The target was a cytotoxic translational repressor of a toxin-antitoxin stability system from Mesorhizobium ephedrae.

Target sequence: MKEIAYSKAALKALMRMPANTAALIRSKIEQYAREPETLANNVKTLAGMDGVLRLRVGDWRVVFTETGDVVAIIRVAPRGGAYE

Starting nanobody, numbered sequentially along the chain: QVQLVESGGGLVQAGGSLRLSCAASGSISIILLMGWYRQAPGKERELVAAITGGGNTNYADSVKGRFTISRDNAKNTVYLQMNSLKPEDTAVYYCNFFILSPAGGFFRGRNYWGKGTPVTVSS

Here is the predicted structure of the unmutated complex.
Amino acid sequence: MKEIAYSKAALKALMRMPANTAALIRSKIEQYAREPETLANNVKTLAGMDGVLRLRVGDWRVVFTETGDVVAIIRVAPRGGAYE
Amino acid sequence: QVQLVESGGGLVQAGGSLRLSCAASGSISIILLMGWYRQAPGKERELVAAITGGGNTNYADSVKGRFTISRDNAKNTVYLQMNSLKPEDTAVYYCNFFILSPAGGFFRGRNYWGKGTPVTVSS
């Protein structure tokens, strides 16, 4: 399983959302780090942003990068707000 | 490392109440999320109630209005007050802490789980 690192922005977002949503997003991030193929349909590369991916979790988007053995969670935001 | 100790489970008649406690000890940094999960025999573990470090709560539909999650930040402890218990609440209850530690400008997250505390609600 790859290591998972959270930015300060991602931490703040998770602290402020509904608790069940935060738990689901965490579990999906961990699922991606363990078994990325199980979430292939939920992951896309962001256009114009080399090396940056987004994971869809319901109405939320997880923006992350992946290098070596690390999944770096950059931002967590509602649909439409994650890419700014 | 972090160790979790659960308590408060047991046998109770339907309509009764129990209060579960889960205390975390060890090297505790930022507690992002605390929660109670349960697993009945032959079923998958399910989220019952959760509370963020910011105080936002959420409950499974099956327990809303009957269960209350709360926390004591000074003691790194999370509680589940379970009222109006039903036989279908019978399960092993597990606490979970999601704790973040600084790591080179980022935060590394770790999940910690209790060993579980059985709750049996008799009819």
């Amino acid at each position: 399983m790859k290591e998972i690192a959270y930015s300060k922005a991602a931490l703040k977002a998770l602290m402020r959302m509904p608790a069940n949503t935060a738990a689901l997003i965490r579990s999906k991030i961990e699922q991606y780090a363990r078994e990325p193929e199980t979430l292939a349909n939920n992951v896309k590369t962001l256009a114009g942003m080399d090396g940056v991916l987004r994971l869809r979790v319901g109405d939320w988007r997880v923006v992350f990068t992946e290098t070596g053995d690390v999944v770096a969670i950059i931002r967590v935001a509602p649909r439409g707000g994650a890419y700014e | 490392q972090v160790q979790l100790v659960e308590s408060g489970g047991g046998l109770v008649q339907a309509g009764g109440s129990l209060r579960l406690s889960c205390a975390a000890s060890g090297s505790i940094s930022i507690i992002l999320l605390m929660g109670w999960y349960r697993q009945a025999p032959g079923k998958e573990r399910e989220l019952v109630a959760a509370i963020t470090g910011g105080g936002n709560t959420n409950y499974a539909d099956s327990v809303k209005g009957r269960f209350t999650i709360s926390r004591d930040n000074a003691k790194n402890t999370v509680y589940l007050q379970m009222n109006s218990l039903k036989p279908e609440d019978t399960a092993v209850y597990y606490c979970n802490f999601f704790i973040l530690s600084p790591a080179g400008g980022f935060f590394r997250g770790r999940n910690y789980w209790g060993k579980g505390t059985p709750v049996t609600v008799s009819s």

Every structure and every effect on binding described here was computed, and none was measured.

The first candidate carried Asn111Ser, in the binder's CDR3 loop. Against the starting design, this variant was predicted to win on affinity. Asparagine had hydrogen-bonded to Arg26 and Glu30 on a target helix, and serine's hydroxyl kept those bonds while giving up the packing against Arg26. Binder Ile30 and Thr52 lost contacts, but binder Gly109 gained a backbone hydrogen bond with the target strand at Ile4, which may explain the advantage. This candidate became the baseline, the design to which later swaps were applied.

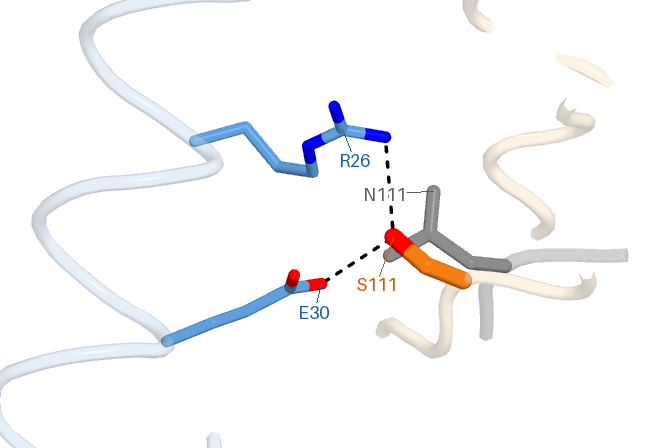
Asn111Ser beside target Arg26 and Glu30, with the old side chain in gray, the new one in orange and the target's residues in blue. Throughout, dashed lines are the polar contacts of just the one model drawn; some don't hold up in repeat predictions, and the text doesn't count them.

The next swap was Phe98Pro, also in CDR3. Here predicted binding fell sharply. The phenylalanine ring had rested against target Tyr6 and Arg26, whereas proline reached only Arg26. Proline also restricts the backbone and has no amide hydrogen to donate, which may have mattered as much as the lost contact. Phe98 was retained.

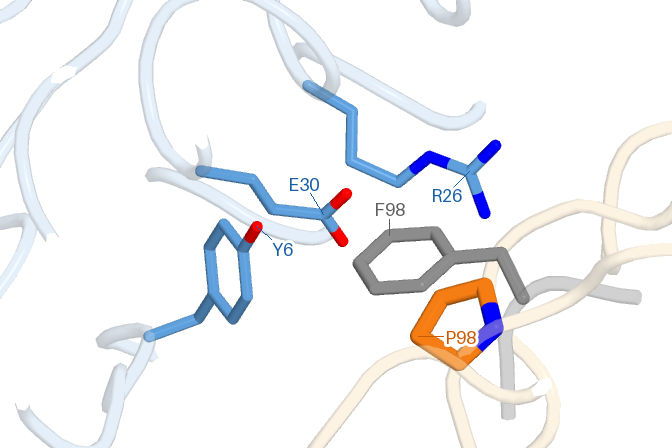
Phe98Pro with target Tyr6, Arg26 and Glu30.

For Leu100Tyr, further along CDR3, there was reason to expect much weaker binding. Leucine had touched target Leu11, and tyrosine touched Tyr6 as well, so the local contacts did not explain the loss. A bulky ring may simply have fitted poorly here. The baseline stood.

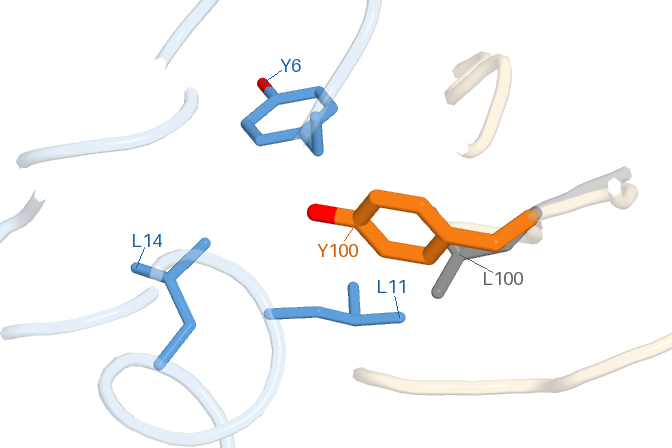
Leu100Tyr with target Tyr6, Leu11 and Leu14.

Ser111His was best thought of as a neutral swap for predicted binding. Like serine, histidine hydrogen-bonded to target Glu30, but it lay against Arg26 instead of bonding to it. Elsewhere, gains in the binder's CDR1 and CDR2 loops appeared to offset losses that included the bond from framework Tyr37 to target Arg26. Serine stayed.

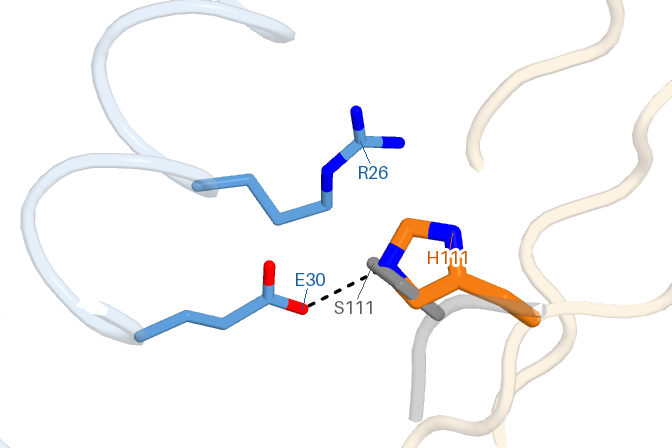
Ser111His with target Arg26 and Glu30.

One candidate combined Phe106Trp, Phe107Leu and Ser111Tyr in CDR3, and the computed call was far worse. In the baseline, binder Phe106 covered target Ala5, Tyr6, Ser7 and Ile74, binder Phe107 met Leu11 and paired its backbone with Tyr6, and binder Ser111 held Arg26 and Glu30. The variant could not be placed reliably on the target, and no single swap could be blamed. None was kept.

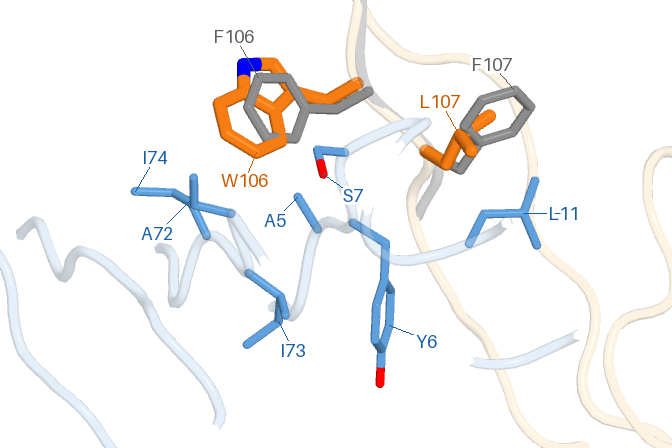
Phe106Trp and Phe107Leu with target Ala5, Tyr6, Ser7, Leu11 and Ile74.

Introduced into the baseline, Ser111Gly produced a large loss in modelled binding. With no side chain, glycine only grazed target Arg26 and Glu30, and binder Tyr37 also let go of Arg26. Since asparagine, serine and histidine had all bonded to this charged pair, the position seemed to need a polar side chain. The swap was dropped.

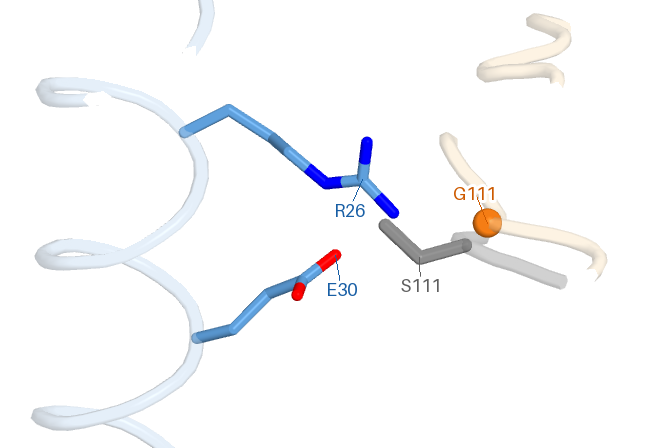
Ser111Gly with target Arg26 and Glu30.

Set against the baseline, the Phe98Tyr variant won on predicted affinity. Tyrosine preserved the ring's packing against target Tyr6 and Arg26 and added a hydrogen bond to Tyr6. Binder Leu100 now reached Tyr6 too, while binder Leu33 and Asn58 shed some contacts. The likely lesson was that a hydroxyl can add a polar interaction without disturbing an existing aromatic fit. Tyr98 joined Ser111 in the new baseline.

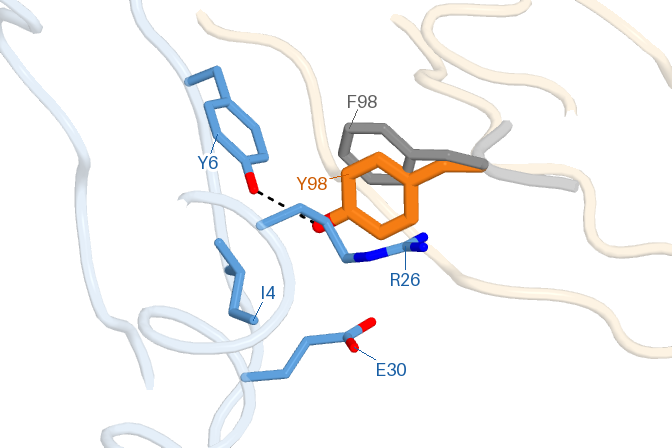
Phe98Tyr with target Ile4, Tyr6, Arg26 and Glu30.

In CDR1, Leu33Met lowered predicted binding steeply. Leucine and methionine both sat against Ala22 and Ala23 on the target helix, so the contacts offered no explanation. Possibly the longer, more flexible methionine fitted these small residues less snugly. Leucine remained.

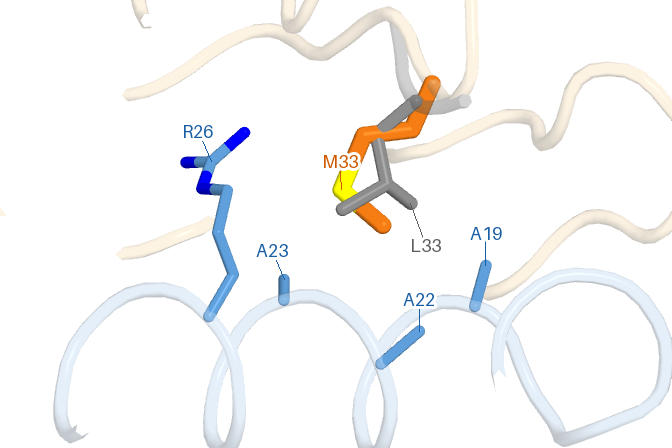
Leu33Met with target Ala19, Ala22, Ala23 and Arg26.

With Leu33Val at the same site, binding was expected to be far weaker. No dependable model of the complex emerged, so valine's contacts were unknown. Being shorter and branched nearer the backbone, it may have failed to reach target Ala22 and Ala23 as leucine did. Hydrophobicity alone was apparently not enough, and the baseline was unchanged.

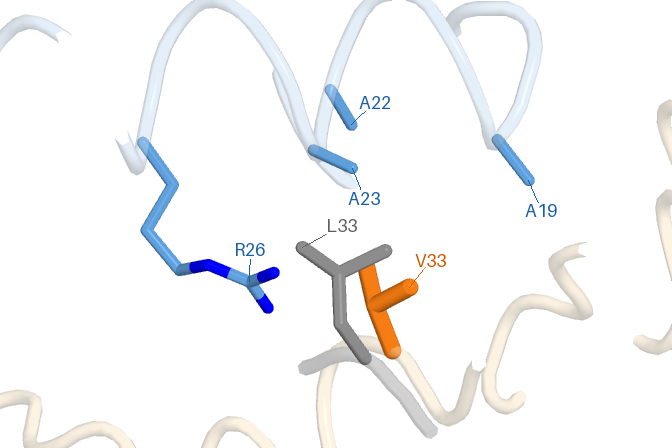
Leu33Val with target Ala19, Ala22, Ala23 and Arg26.

Together, the CDR3 swaps Asn96Gln, Leu100Phe and Arg108Asn amounted to a major downgrade in predicted binding. Gln96 lost asparagine's hydrogen bond to target Arg26, as binder Tyr37 lost its own. Phe100 touched target Tyr6 and Leu11, just as leucine had. Neutral Asn108 could not replace arginine's salt bridge with target Glu3 and merely brushed that strand. The missing polar interactions were a plausible cause, though no swap was tested alone. All three were discarded.

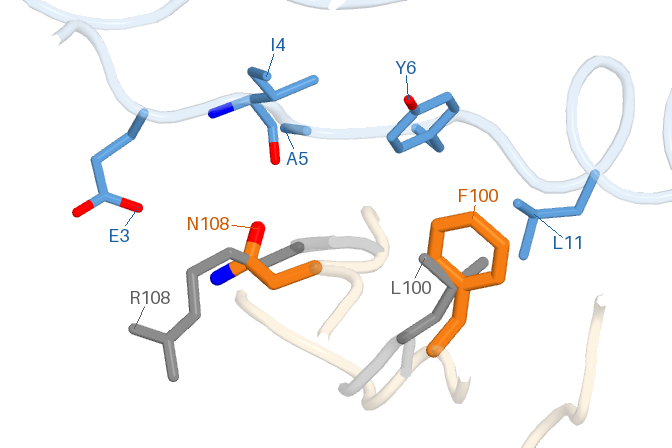
Leu100Phe and Arg108Asn with target Glu3, Ile4, Ala5, Tyr6 and Leu11.

For Gly109Leu in CDR3, the computed call was much worse. Glycine had paired its backbone with target Ile4, whereas the leucine variant had no trustworthy placement. Glycine allows close approach and unusual backbone angles, and the pairing may have needed either. Gly109 was kept.

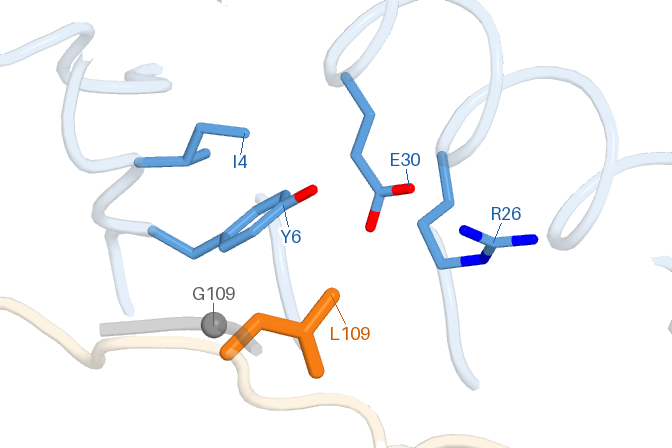
Gly109Leu with target Ile4, Tyr6, Arg26 and Glu30.

When Phe107Val was introduced into the baseline, it produced a heavy loss in predicted binding. The phenylalanine had spread across target Tyr6, Lys8 and Leu11. Valine kept the backbone bond to Tyr6 but packed only against Leu11, and binder Leu100 and Phe106 also lost their packing against Tyr6. The smaller side chain probably left this patch poorly covered, and it was not adopted.

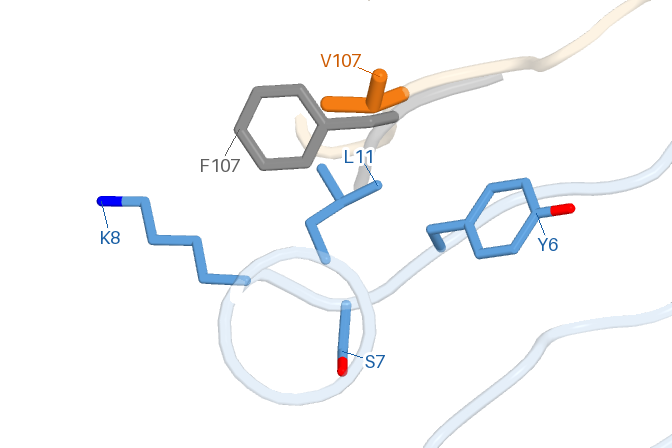
Phe107Val with target Tyr6, Ser7, Lys8 and Leu11.

Against the same baseline, the Phe107Asn variant lost on predicted affinity by a wide margin. The backbone bond to target Tyr6 again survived, but the polar side chain made none of the ring's packing contacts. Together with valine, this suggested that backbone pairing was insufficient without a large nonpolar surface beside it. Phe107 stayed.

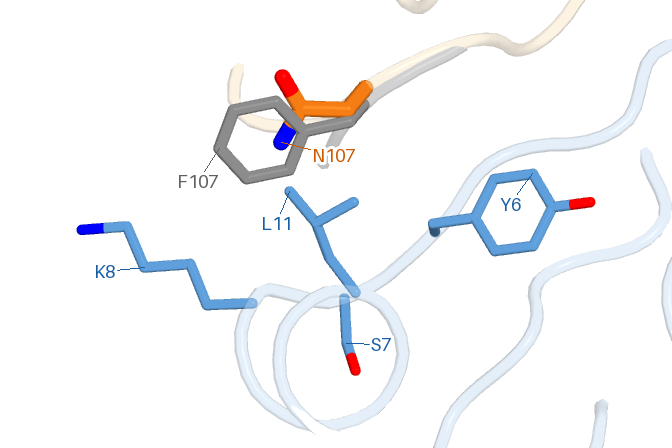
Phe107Asn with target Tyr6, Ser7, Lys8 and Leu11.

Another CDR3 candidate brought together Leu100Val, Ala103Arg and Phe106Trp. Here the swaps raised predicted binding. Val100 kept leucine's contact with target Leu11 but not with Tyr6. Ala103 had made no lasting contact, whereas Arg103 formed a salt bridge with target Glu3. Trp106 covered target Ala5, Tyr6 and Ser7 as phenylalanine had, and touched Ala72 in place of Ile74. The added charge pair and broader ring were both plausible contributors, but their shares could not be separated. All three entered the baseline.

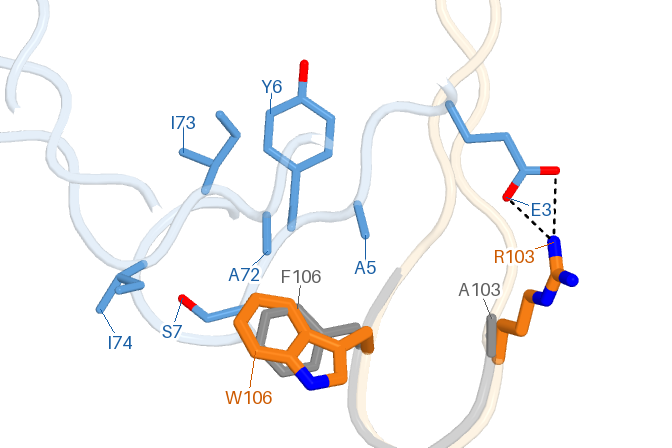
Phe106Trp and Ala103Arg with target Glu3, Ala5, Tyr6, Ser7, Ala72 and Ile74.

With Ala50Leu in CDR2 and Trp106Asn and Ser111Lys in CDR3, there was reason to expect far weaker binding. Binder Ala50 had nestled against target Ala19, Trp106 had covered the patch around Ala5 and Ala72, and Ser111 had bonded to Arg26 and Glu30. The new complex was too uncertain to interpret. Crowding at Ala19, removal of the ring and a positive charge near Arg26 were all possible causes. The baseline held.

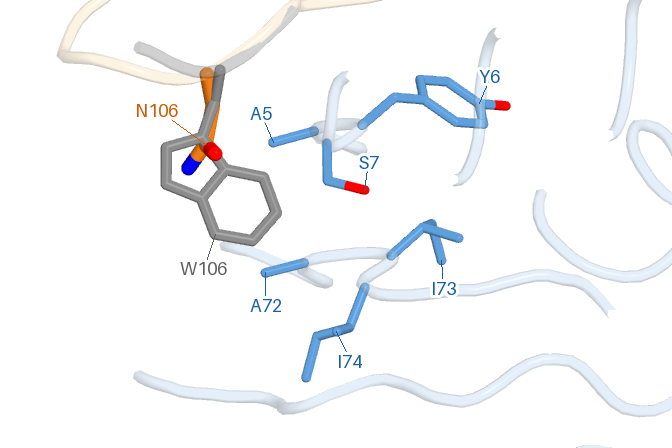
Trp106Asn with target Ala5, Tyr6, Ser7, Ala72 and Ile74.

The combination of Asn58Arg in CDR2 with Asn96Val and Tyr98Asn in CDR3 could be regarded as roughly neutral for predicted binding. Arg58 gave up asparagine's hydrogen bond to target Asn20 but extended its packing from Ala19 and Asn20 to Pro18. Val96 lost the bond to target Arg26. Asn98 left target Tyr6, stayed against Arg26 and bonded to Glu30, while binder Val100 picked up Tyr6. Gains and losses may have cancelled, so neither Asn96 nor a ring at 98 appeared indispensable. These swaps were not carried forward.

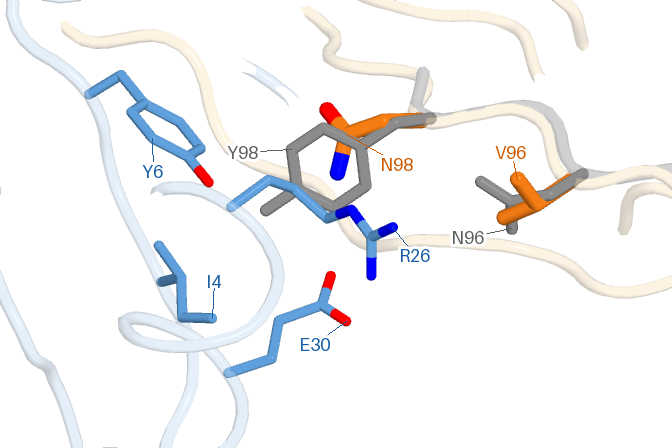
Tyr98Asn and Asn96Val with target Ile4, Tyr6, Arg26 and Glu30.

The best design overall therefore carried Phe98Tyr, Leu100Val, Ala103Arg, Phe106Trp and Asn111Ser. It was predicted to bind far better than the starting nanobody, with a confidently modelled interface.

Final sequence: QVQLVESGGGLVQAGGSLRLSCAASGSISIILLMGWYRQAPGKERELVAAITGGGNTNYADSVKGRFTISRDNAKNTVYLQMNSLKPEDTAVYYCNFYIVSPRGGWFRGRSYWGKGTPVTVSS

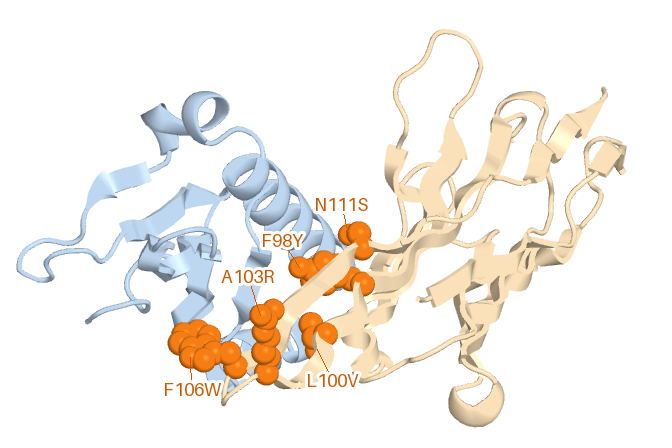
The whole final complex, with the target in pale blue, the binder in pale orange and the side chains that differ from the start as orange spheres.

The predictions favored a binder whose CDR3 ran along the target's Glu3 to Tyr6 strand, paired to its backbone through Phe107 and Gly109. They favored a large ring at binder position 107, over target Lys8 and Leu11, and a small polar hydrogen-bonding residue at 111, facing target Arg26 and Glu30, with serine the best tried. Tyrosine did best among single swaps at 98, between target Tyr6 and Arg26, and leucine suited 33, against target Ala22 and Ala23. With less certainty, because these positions changed in groups, they favored an aromatic residue at 106, a compact aliphatic one at 100, and arginines at 103 and 108 near target Glu3. The swaps to avoid were proline at 98, tyrosine at 100, methionine or valine at 33, a small or polar residue at 107, leucine at 109 and glycine at 111.